The target is a Ni/Fe hydrogenase from Pseudomonadota.

Target sequence: MTCNPVVIIGYGNPSRGDDALGPEFLRHLENTREQGVLPPIFDTITDFQLQIEHAVDLQQRQLVLFVDASVSATPPFEFHELTPRRDESYSSHAMTPAAVLEVFTQFNDSPPPPAFLLTIPGKNFELGTKLSQESESYLKSALEHTVTLLRSPNATIWRGLCS

Starting minibinder sequence: MTEEERRRRRRREYDRQLILLQALLARRARLQAELRDIEDGPDAGSEAARAEAEFIEQVLERIRRKARGVIRKMRELAAQA

Here is the predicted structure of the unmutated complex.
């Protein structure tokens, strides 16, 4: 089974308001792909949170994009390249994307593929709430940015587009 | 590379696969418990509960595929020993 050269991993809890931004981003991106307007070069993965096993999803990839909600992101979104970094705090919560890259490095004895984080501003993460109107606007902007990325799937170009 | 170096590398890779398998199985157990809680909960059958269960099932399917791949790799590494 061959994998596509780009993997896009969106994460968050769909039941907690703006924490649905990652999964919703991936749902919209998949719908856009179904319309035939995107190059068929990427795989999508949606999860509640990042775990050690997501390091497996990075294998044989040329580019990695993580998508998450953030209370601290500057509207309409932030886009940055990641470097591997060990998580220092023990938690029953998710790993960071940088920690997933560190796990990849340790497990494969090689640097990870170039990896980037797209963070979309979120405001309300209360259980049972829906995605806010503000976050829906930011989501649209983030999706348009990602279309640009996928039409130029090159690490040098992606670095030039970082915030 | 010497034969001893190759054996050491295979052992390290096997141990890494074992760590990964343990994490996958622990996560599977937690998500299966969450799914049962939803099915047994006060809002069972609601649109929201069905959507959450469907999302958990998608994640469980990815875990299952990864675990099969990890087990396959571990069997390959053990056979080379």
């Amino acid at each position: 089974m061959t994998c596509n050269p780009v993997v896009i991993i969106g994460y968050g809890n769909p039941s907690r308001g703006d924490d649905a931004l990652g999964p919703e981003f991936l749902r919209h991106l998949e719908n856009t792909r179904e319309q035939g307007v995107l190059p068929p070069i990427f795989d999508t993965i949606t999860d509640f949170q990042l775990q050690i096993e997501h390091a497996v999803d990075l294998q044989q990839r040329q580019l990695v994009l993580f998508v998450d909600a953030s209370v601290s992101a500057t509207p309409p979104f932030e886009f940055h390249e990641l470097t591997p970094r060990r998580d220092e705090s023990y938690s029953s919560h998710a790993m960071t994307p940088a920690a997933v890259l560190e796990v990849f490095t340790q497990f494969n004895d090689s640097p990870p593929p170039p990896a980037f984080l797209l963070t979309i501003p979120g405001k309300n993460f209360e259980l049972g709430t829906k995605l806010s109107q503000e976050s829906e606007s930011y989501l649209k902007s983030a999706l348009e940015h990602t279309v640009t990325l996928l039409r130029s799937p090159n690490a040098t170009i992606w670095r030039g587009l970082c915030s | 590379m010497t034969e001893e170096e190759r054996r050491r590398r295979r052992r390290r890779e096997y141990d890494r696969q074992l760590i990964l398998l343990q994490a996958l199985l622990a996560r599977r157990a937690r998500l299966q418990a969450e799914l049962r809680d939803i099915e047994d909960g006060p809002d069972a059958g609601s649109e929201a509960a069905r959507a959450e269960a469907e999302f958990i099932e998608q994640v469980l399917e990815r875990i299952r595929r990864k675990a099969r791949g990890v087990i396959r790799k571990m069997r390959e590494l053990a056979a080379q020993a």

All structures and binding changes described here are the predictions of a computational model, not experimental observations.

## Candidate 1: E52M

The replacement E52M, in the binder's second helix, comes out ahead of the starting design in the prediction. The original glutamate only grazes target S15, whereas methionine lies against target P14 and F48. Both are loop residues with nonpolar rings, so the gain probably comes from covering them with a flexible, hydrophobic side chain in place of a charged one. This candidate becomes the current lead.

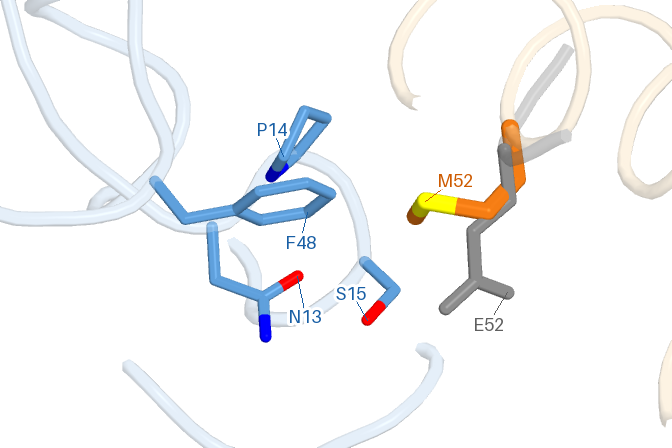
Binder replacement E52M beside target N13, P14, S15 and F48, with the old side chain in gray, the new one in orange and target residues in blue. The close-ups each come from a single predicted structure, whose polar contacts are dashed; the text counts only contacts that most of the models share.

## Candidate 2: I19K and L20F

With I19K and L20F, neighbors in the binder's first helix, the modelled interface deteriorates sharply. Binder I19 is at the fringe of target I52, and the new lysine reaches target F107 instead. Binder L20 nestles among target I52, V56 and F107; phenylalanine keeps V56 and F107 but trades I52 for the charged E53. Elsewhere, binder F55 gains target P23, and binder K66 no longer rests against target E53.

The ring may fit this hydrophobic patch less well than leucine, or the lysine may bring charge too close to it. The pair does not separate these possibilities, and neither replacement is kept.

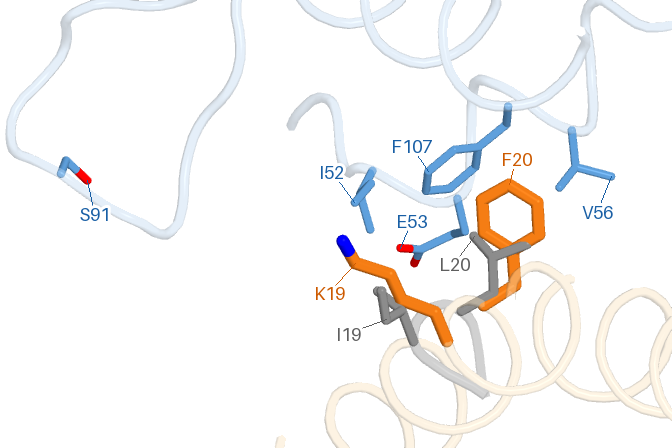
Binder replacements L20F and I19K, with target I52, E53, V56, S91 and F107.

## Candidate 3: I38T

I38T, in the first helix, leaves predicted binding about the same. Neither isoleucine nor threonine makes a lasting contact with the target. A smaller, more polar side chain appears to be tolerated away from the interface but offers no advantage, so the current lead retains I38.

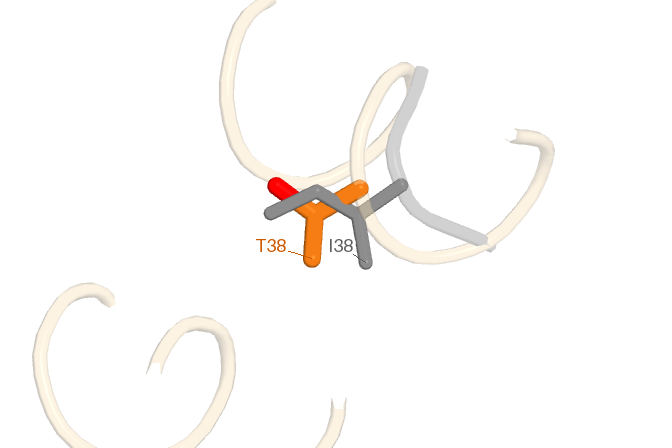
Binder replacement I38T, with no target residue near enough to be drawn.

## Candidate 4: R27I and K66G

Combining R27I in the first helix with K66G in the second gives a candidate that underperforms badly in silico. In the current lead, R27 forms salt bridges with target D47 and E53 and leans against Q51, while K66 lies along target E53 and pairs with D57.

The model cannot place the candidate reliably on the target, so its contacts are unknown. Both replacements remove positive charge facing an acidic surface, and glycine also tends to destabilize helices. Either could contribute, and both are discarded.

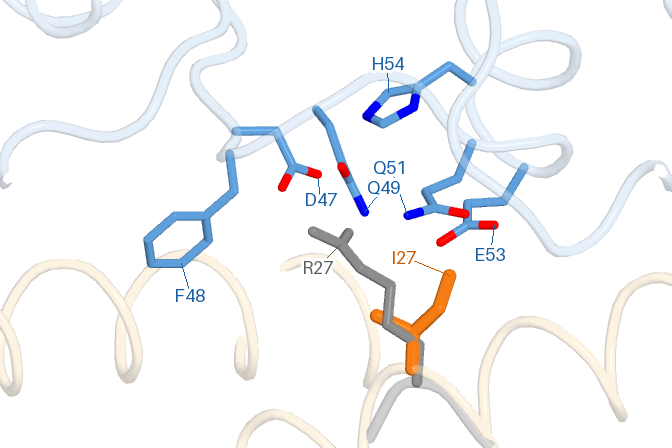
Binder replacement R27I, laid onto the earlier design's pose, with target D47, F48, Q49, Q51, E53 and H54.

## Candidate 5: L20I and K66Y

L20I in the first helix and K66Y in the second together come out behind in the prediction. Of the leucine's partners, target I52, V56 and F107, isoleucine retains only F107. Tyrosine lies against target E53 and D57, with a hydrogen bond to D57 in place of the lysine's salt bridge. Binder R62 also shifts its backbone hydrogen bond from target T44 to T46 and gains a salt bridge with D47.

Isoleucine has the same volume as leucine but branches nearer the backbone, which may keep it from reaching across the patch. That is a plausible cause, although this candidate cannot exclude a cost from the tyrosine. The current lead stands.

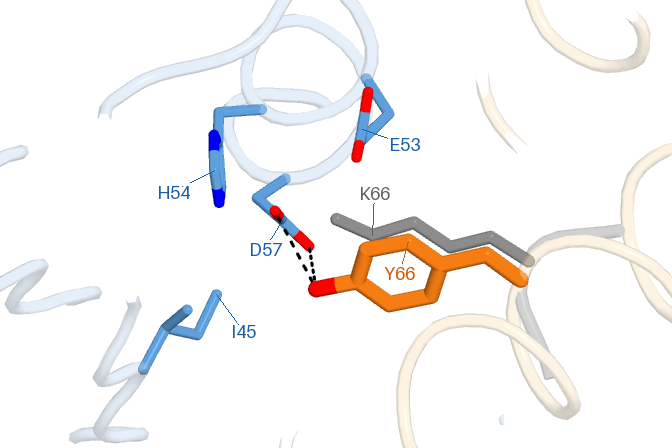
Binder replacement K66Y, with target I45, E53, H54 and D57.

## Candidate 6: I56P

I56P, within the second helix, is expected to hurt binding. Proline still touches target F48, as isoleucine does, but the surroundings change: binder M52 loses F48, binder R62 loses its hydrogen bond to the backbone of target T44, and binder F55 picks up target P23.

Proline cannot donate a backbone hydrogen bond and often bends a helix. The likely explanation is therefore a distortion that displaces neighboring side chains, even though the local contact survives. I56 stays.

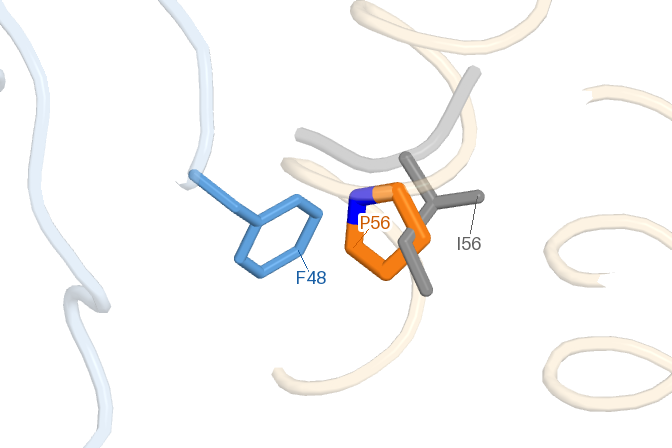
Binder replacement I56P, with target F48.

## Candidate 7: M52L and F55H

The candidate carrying M52L and F55H, a turn apart in the second helix, underperforms the current lead in silico. Leucine keeps the methionine's contact with target F48 but loses P14. Histidine preserves the phenylalanine's contacts with target P14, T46, D47 and F48, adds P23, and hydrogen bonds to the backbone of G12 and D47. Binder Q58 also meets target T46.

Added contacts need not mean a better interface. Burying a polar ring carries a cost in lost hydration that its hydrogen bonds may not repay, and leucine may lack the reach of methionine. The individual effects are unresolved, and neither replacement is carried forward.

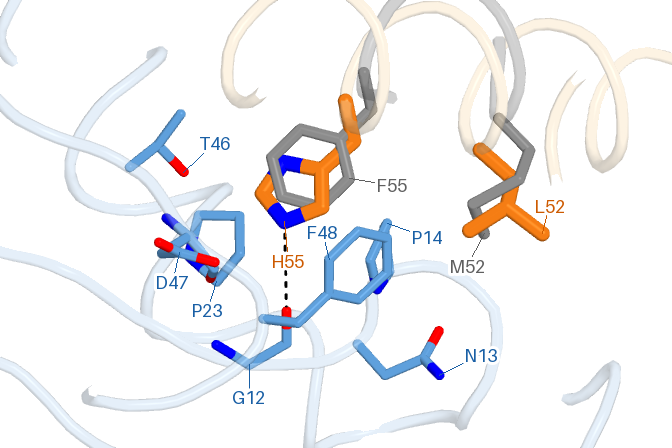
Binder replacements F55H and M52L, with target G12, N13, P14, P23, T46, D47 and F48.

## Candidate 8: L20A

When L20A is made alone in the first helix, the modelled interface deteriorates severely. Leucine bridges target I52, V56 and F107, whereas the alanine variant has no dependable predicted binding arrangement.

Alanine suits helices well, so the loss more likely reflects missing hydrophobic bulk than a disrupted fold. This single replacement points to L20 as an anchor. Candidates 2 and 5 suggest that its shape matters too, though each includes another change. The current lead keeps leucine.

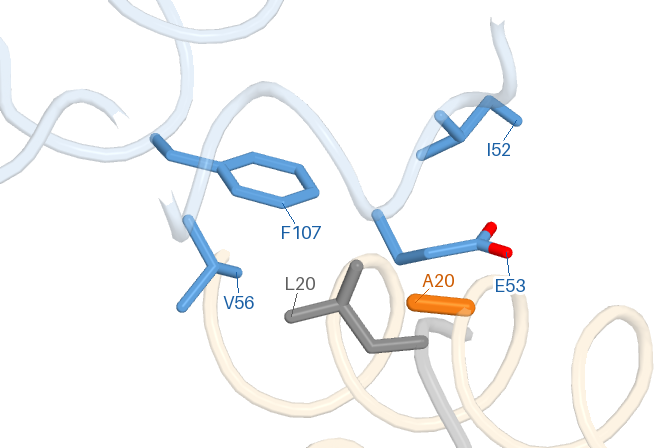
Binder replacement L20A, with target I52, E53, V56 and F107.

## Candidate 9: M52I and K66S

M52I and K66S, both in the second helix, put this candidate behind in the prediction. The new isoleucine touches target P14 and S15 but gives up F48. Serine makes no persistent contact, leaving behind the lysine's interactions with target E53 and D57. Binder R62 takes up a salt bridge with D57 and releases the backbone of target T44.

Either loss could explain the result, and both replacements are dropped. At binder position 52, leucine holds on to target F48 and isoleucine to P14, but only methionine spans both, probably because its chain is long and unbranched.

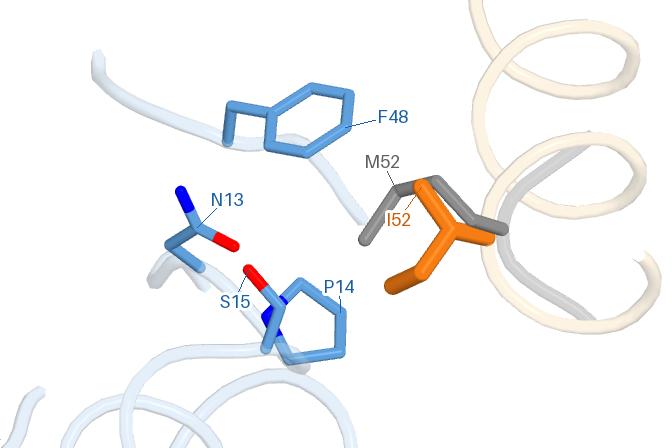
Binder replacement M52I, with target N13, P14, S15 and F48.

## Candidate 10: L24H and V59F

Together, L24H in the first helix and V59F in the second are expected to hurt binding greatly. In the current lead, L24 rests against target E53, and V59 against target D47 and F48. The model finds no trustworthy placement for the candidate, so there are no new contacts to compare.

Both replacements put rigid rings where aliphatic side chains meet the target. Crowding is a reasonable guess, but it cannot be assigned to either position. L24 and V59 are retained.

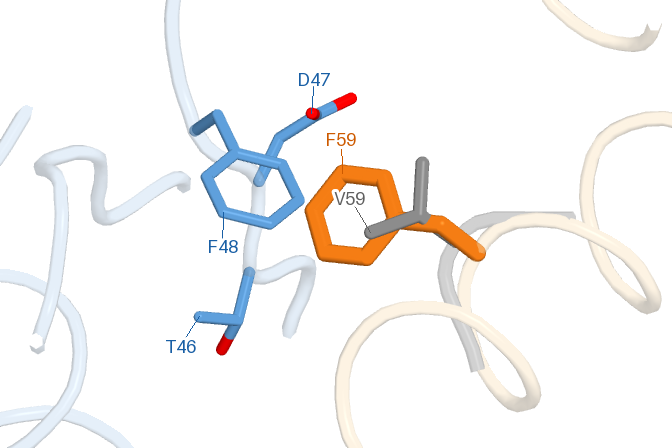
Binder replacement V59F, laid onto the earlier design's pose, with target T46, D47 and F48.

## Candidate 11: R16W and Q58M

With R16W in the first helix and Q58M in the second, the modelled interface improves. The original arginine touches target F107, hydrogen bonds to the backbone of Q106 and F107, and pairs with D109. Tryptophan gives up those polar interactions and lies across target V103, Q106 and F107. At position 58, glutamine has no stable partner, while methionine reaches target T46.

Nearby, binder R12 takes over the salt bridge with target D109, binder Q17 meets target F107, and binder R62 moves its backbone hydrogen bond from target T44 to T46. The candidate thus seems to bury more nonpolar surface while keeping D109 paired. Neither replacement can take the credit alone, and both pass into the current lead.

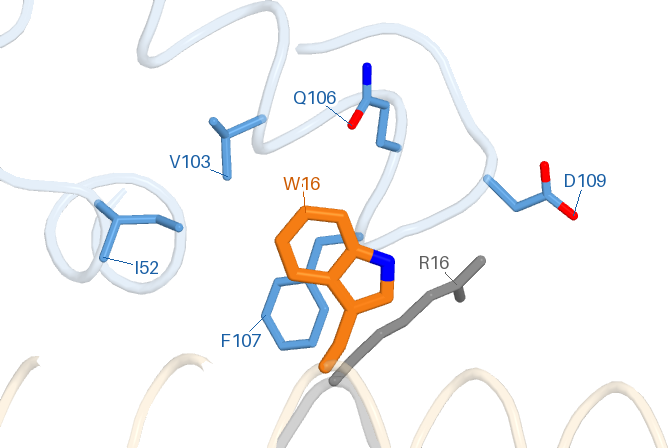
Binder replacement R16W, with target I52, V103, Q106, F107 and D109.

## Candidate 12: E54S and K66Y

Making E54S and K66Y in the second helix has little net effect in silico. Binder position 54 has no consistent target contact as either glutamate or serine. Tyrosine lies against target E53 and D57 and exchanges the lysine's salt bridge with D57 for a hydrogen bond.

Binder Q17 and L20 both lose target F107, and the contacts do not explain why this carries no evident penalty. The current lead is unchanged.

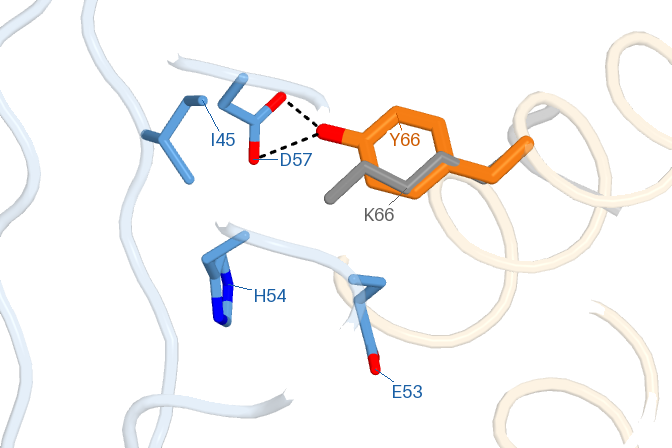
Binder replacement K66Y, with target I45, E53, H54 and D57.

## Candidate 13: K66Y

K66Y on its own comes out level with the current lead in the prediction. Like lysine, tyrosine extends from the second helix to lie along target E53, and its hydrogen bond to D57 appears to stand in for the salt bridge. Positive charge is therefore not essential here in this design.

The result also makes L20I the likelier cause of the decline in candidate 5, although that candidate is built on an earlier lead. With no gain from tyrosine, K66 remains.

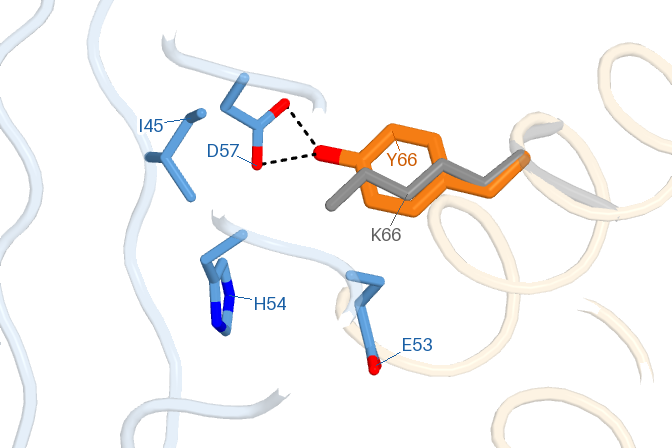
Binder replacement K66Y, with target I45, E53, H54 and D57.

## Candidate 14: R12K and A49G

R12K in the first helix and A49G in the second are together expected neither to help nor to hurt appreciably. Lysine preserves the arginine's salt bridge with target D109 and adds a hydrogen bond to the backbone of Q106. Position 49 has no regular target contact before or after. Either basic side chain seems adequate opposite D109, and neither replacement is adopted.

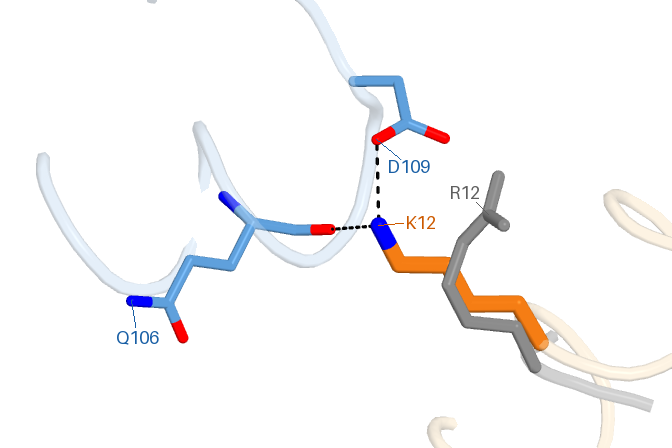
Binder replacement R12K, with target Q106 and D109.

## Candidate 15: R27N and F55L

The pairing of R27N in the first helix with F55L in the second falls far behind in the prediction. Asparagine still touches target Q51 and hydrogen bonds to E53, but the arginine's salt bridges with D47 and E53 are gone. Leucine keeps target P14, T46 and F48 while losing D47. Binder W16 also loses target V103, and binder M58 loses target T46.

Both smaller side chains withdraw from target D47, and the distant losses suggest that the whole binder sits differently. As in candidate 4, removal of R27 accompanies a large decline, though neither candidate isolates it. The current lead is retained.

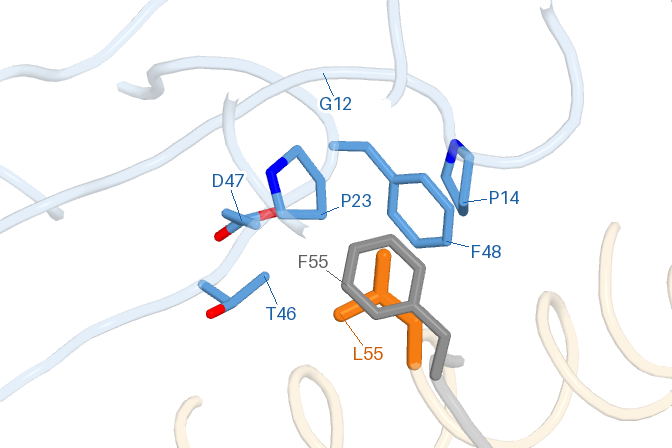
Binder replacement F55L, with target G12, P14, P23, T46, D47 and F48.

## What the predictions favor

Candidate 11 is the best design overall. It carries E52M, R16W and Q58M and far outperforms the starting design in silico, with a confidently modelled interface.

Final sequence: MTEEERRRRRRREYDWQLILLQALLARRARLQAELRDIEDGPDAGSEAARAMAEFIEMVLERIRRKARGVIRKMRELAAQA

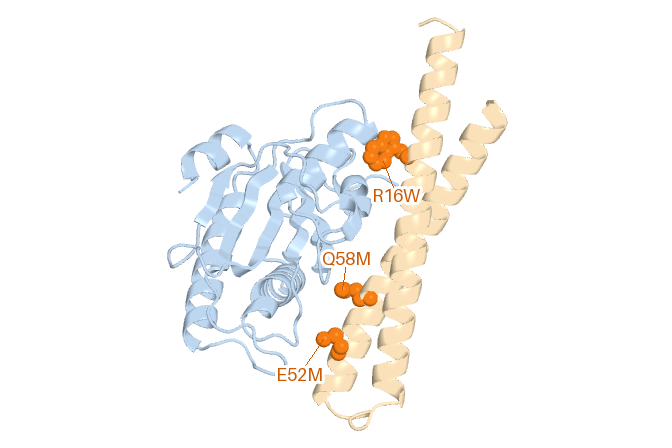
The final complex, with the target in pale blue, the binder in pale orange and side chains that differ from the start as orange spheres.

The predictions favor a binder that covers two largely hydrophobic patches and complements the acidic residues between them. On the patch formed by target I52, V56, V103 and F107, binder position 20 is best served by leucine, with the broad ring of W16 alongside. Around target P14, T46 and F48, the favored set is a long, flexible methionine at binder position 52, phenylalanine at 55, and aliphatic I56 and V59, with M58 at the edge.

Between the patches, the favored design uses the long, positively charged R27 to pair with target D47 and E53, supported by binder L24. The margins are more forgiving: lysine or tyrosine serves at binder position 66 opposite target D57, and arginine or lysine at position 12 opposite target D109. The replacements tried at positions 38, 49 and 54, which lack lasting target contacts, bring no predicted gain.

The clearest things to avoid are shrinking L20 and placing proline at position 56 in the second helix. On the less direct evidence of paired replacements, the predictions also disfavor removing the charge of R27, reshaping L20 or M52, making F55 smaller or more polar, and introducing rings at positions 24 and 59.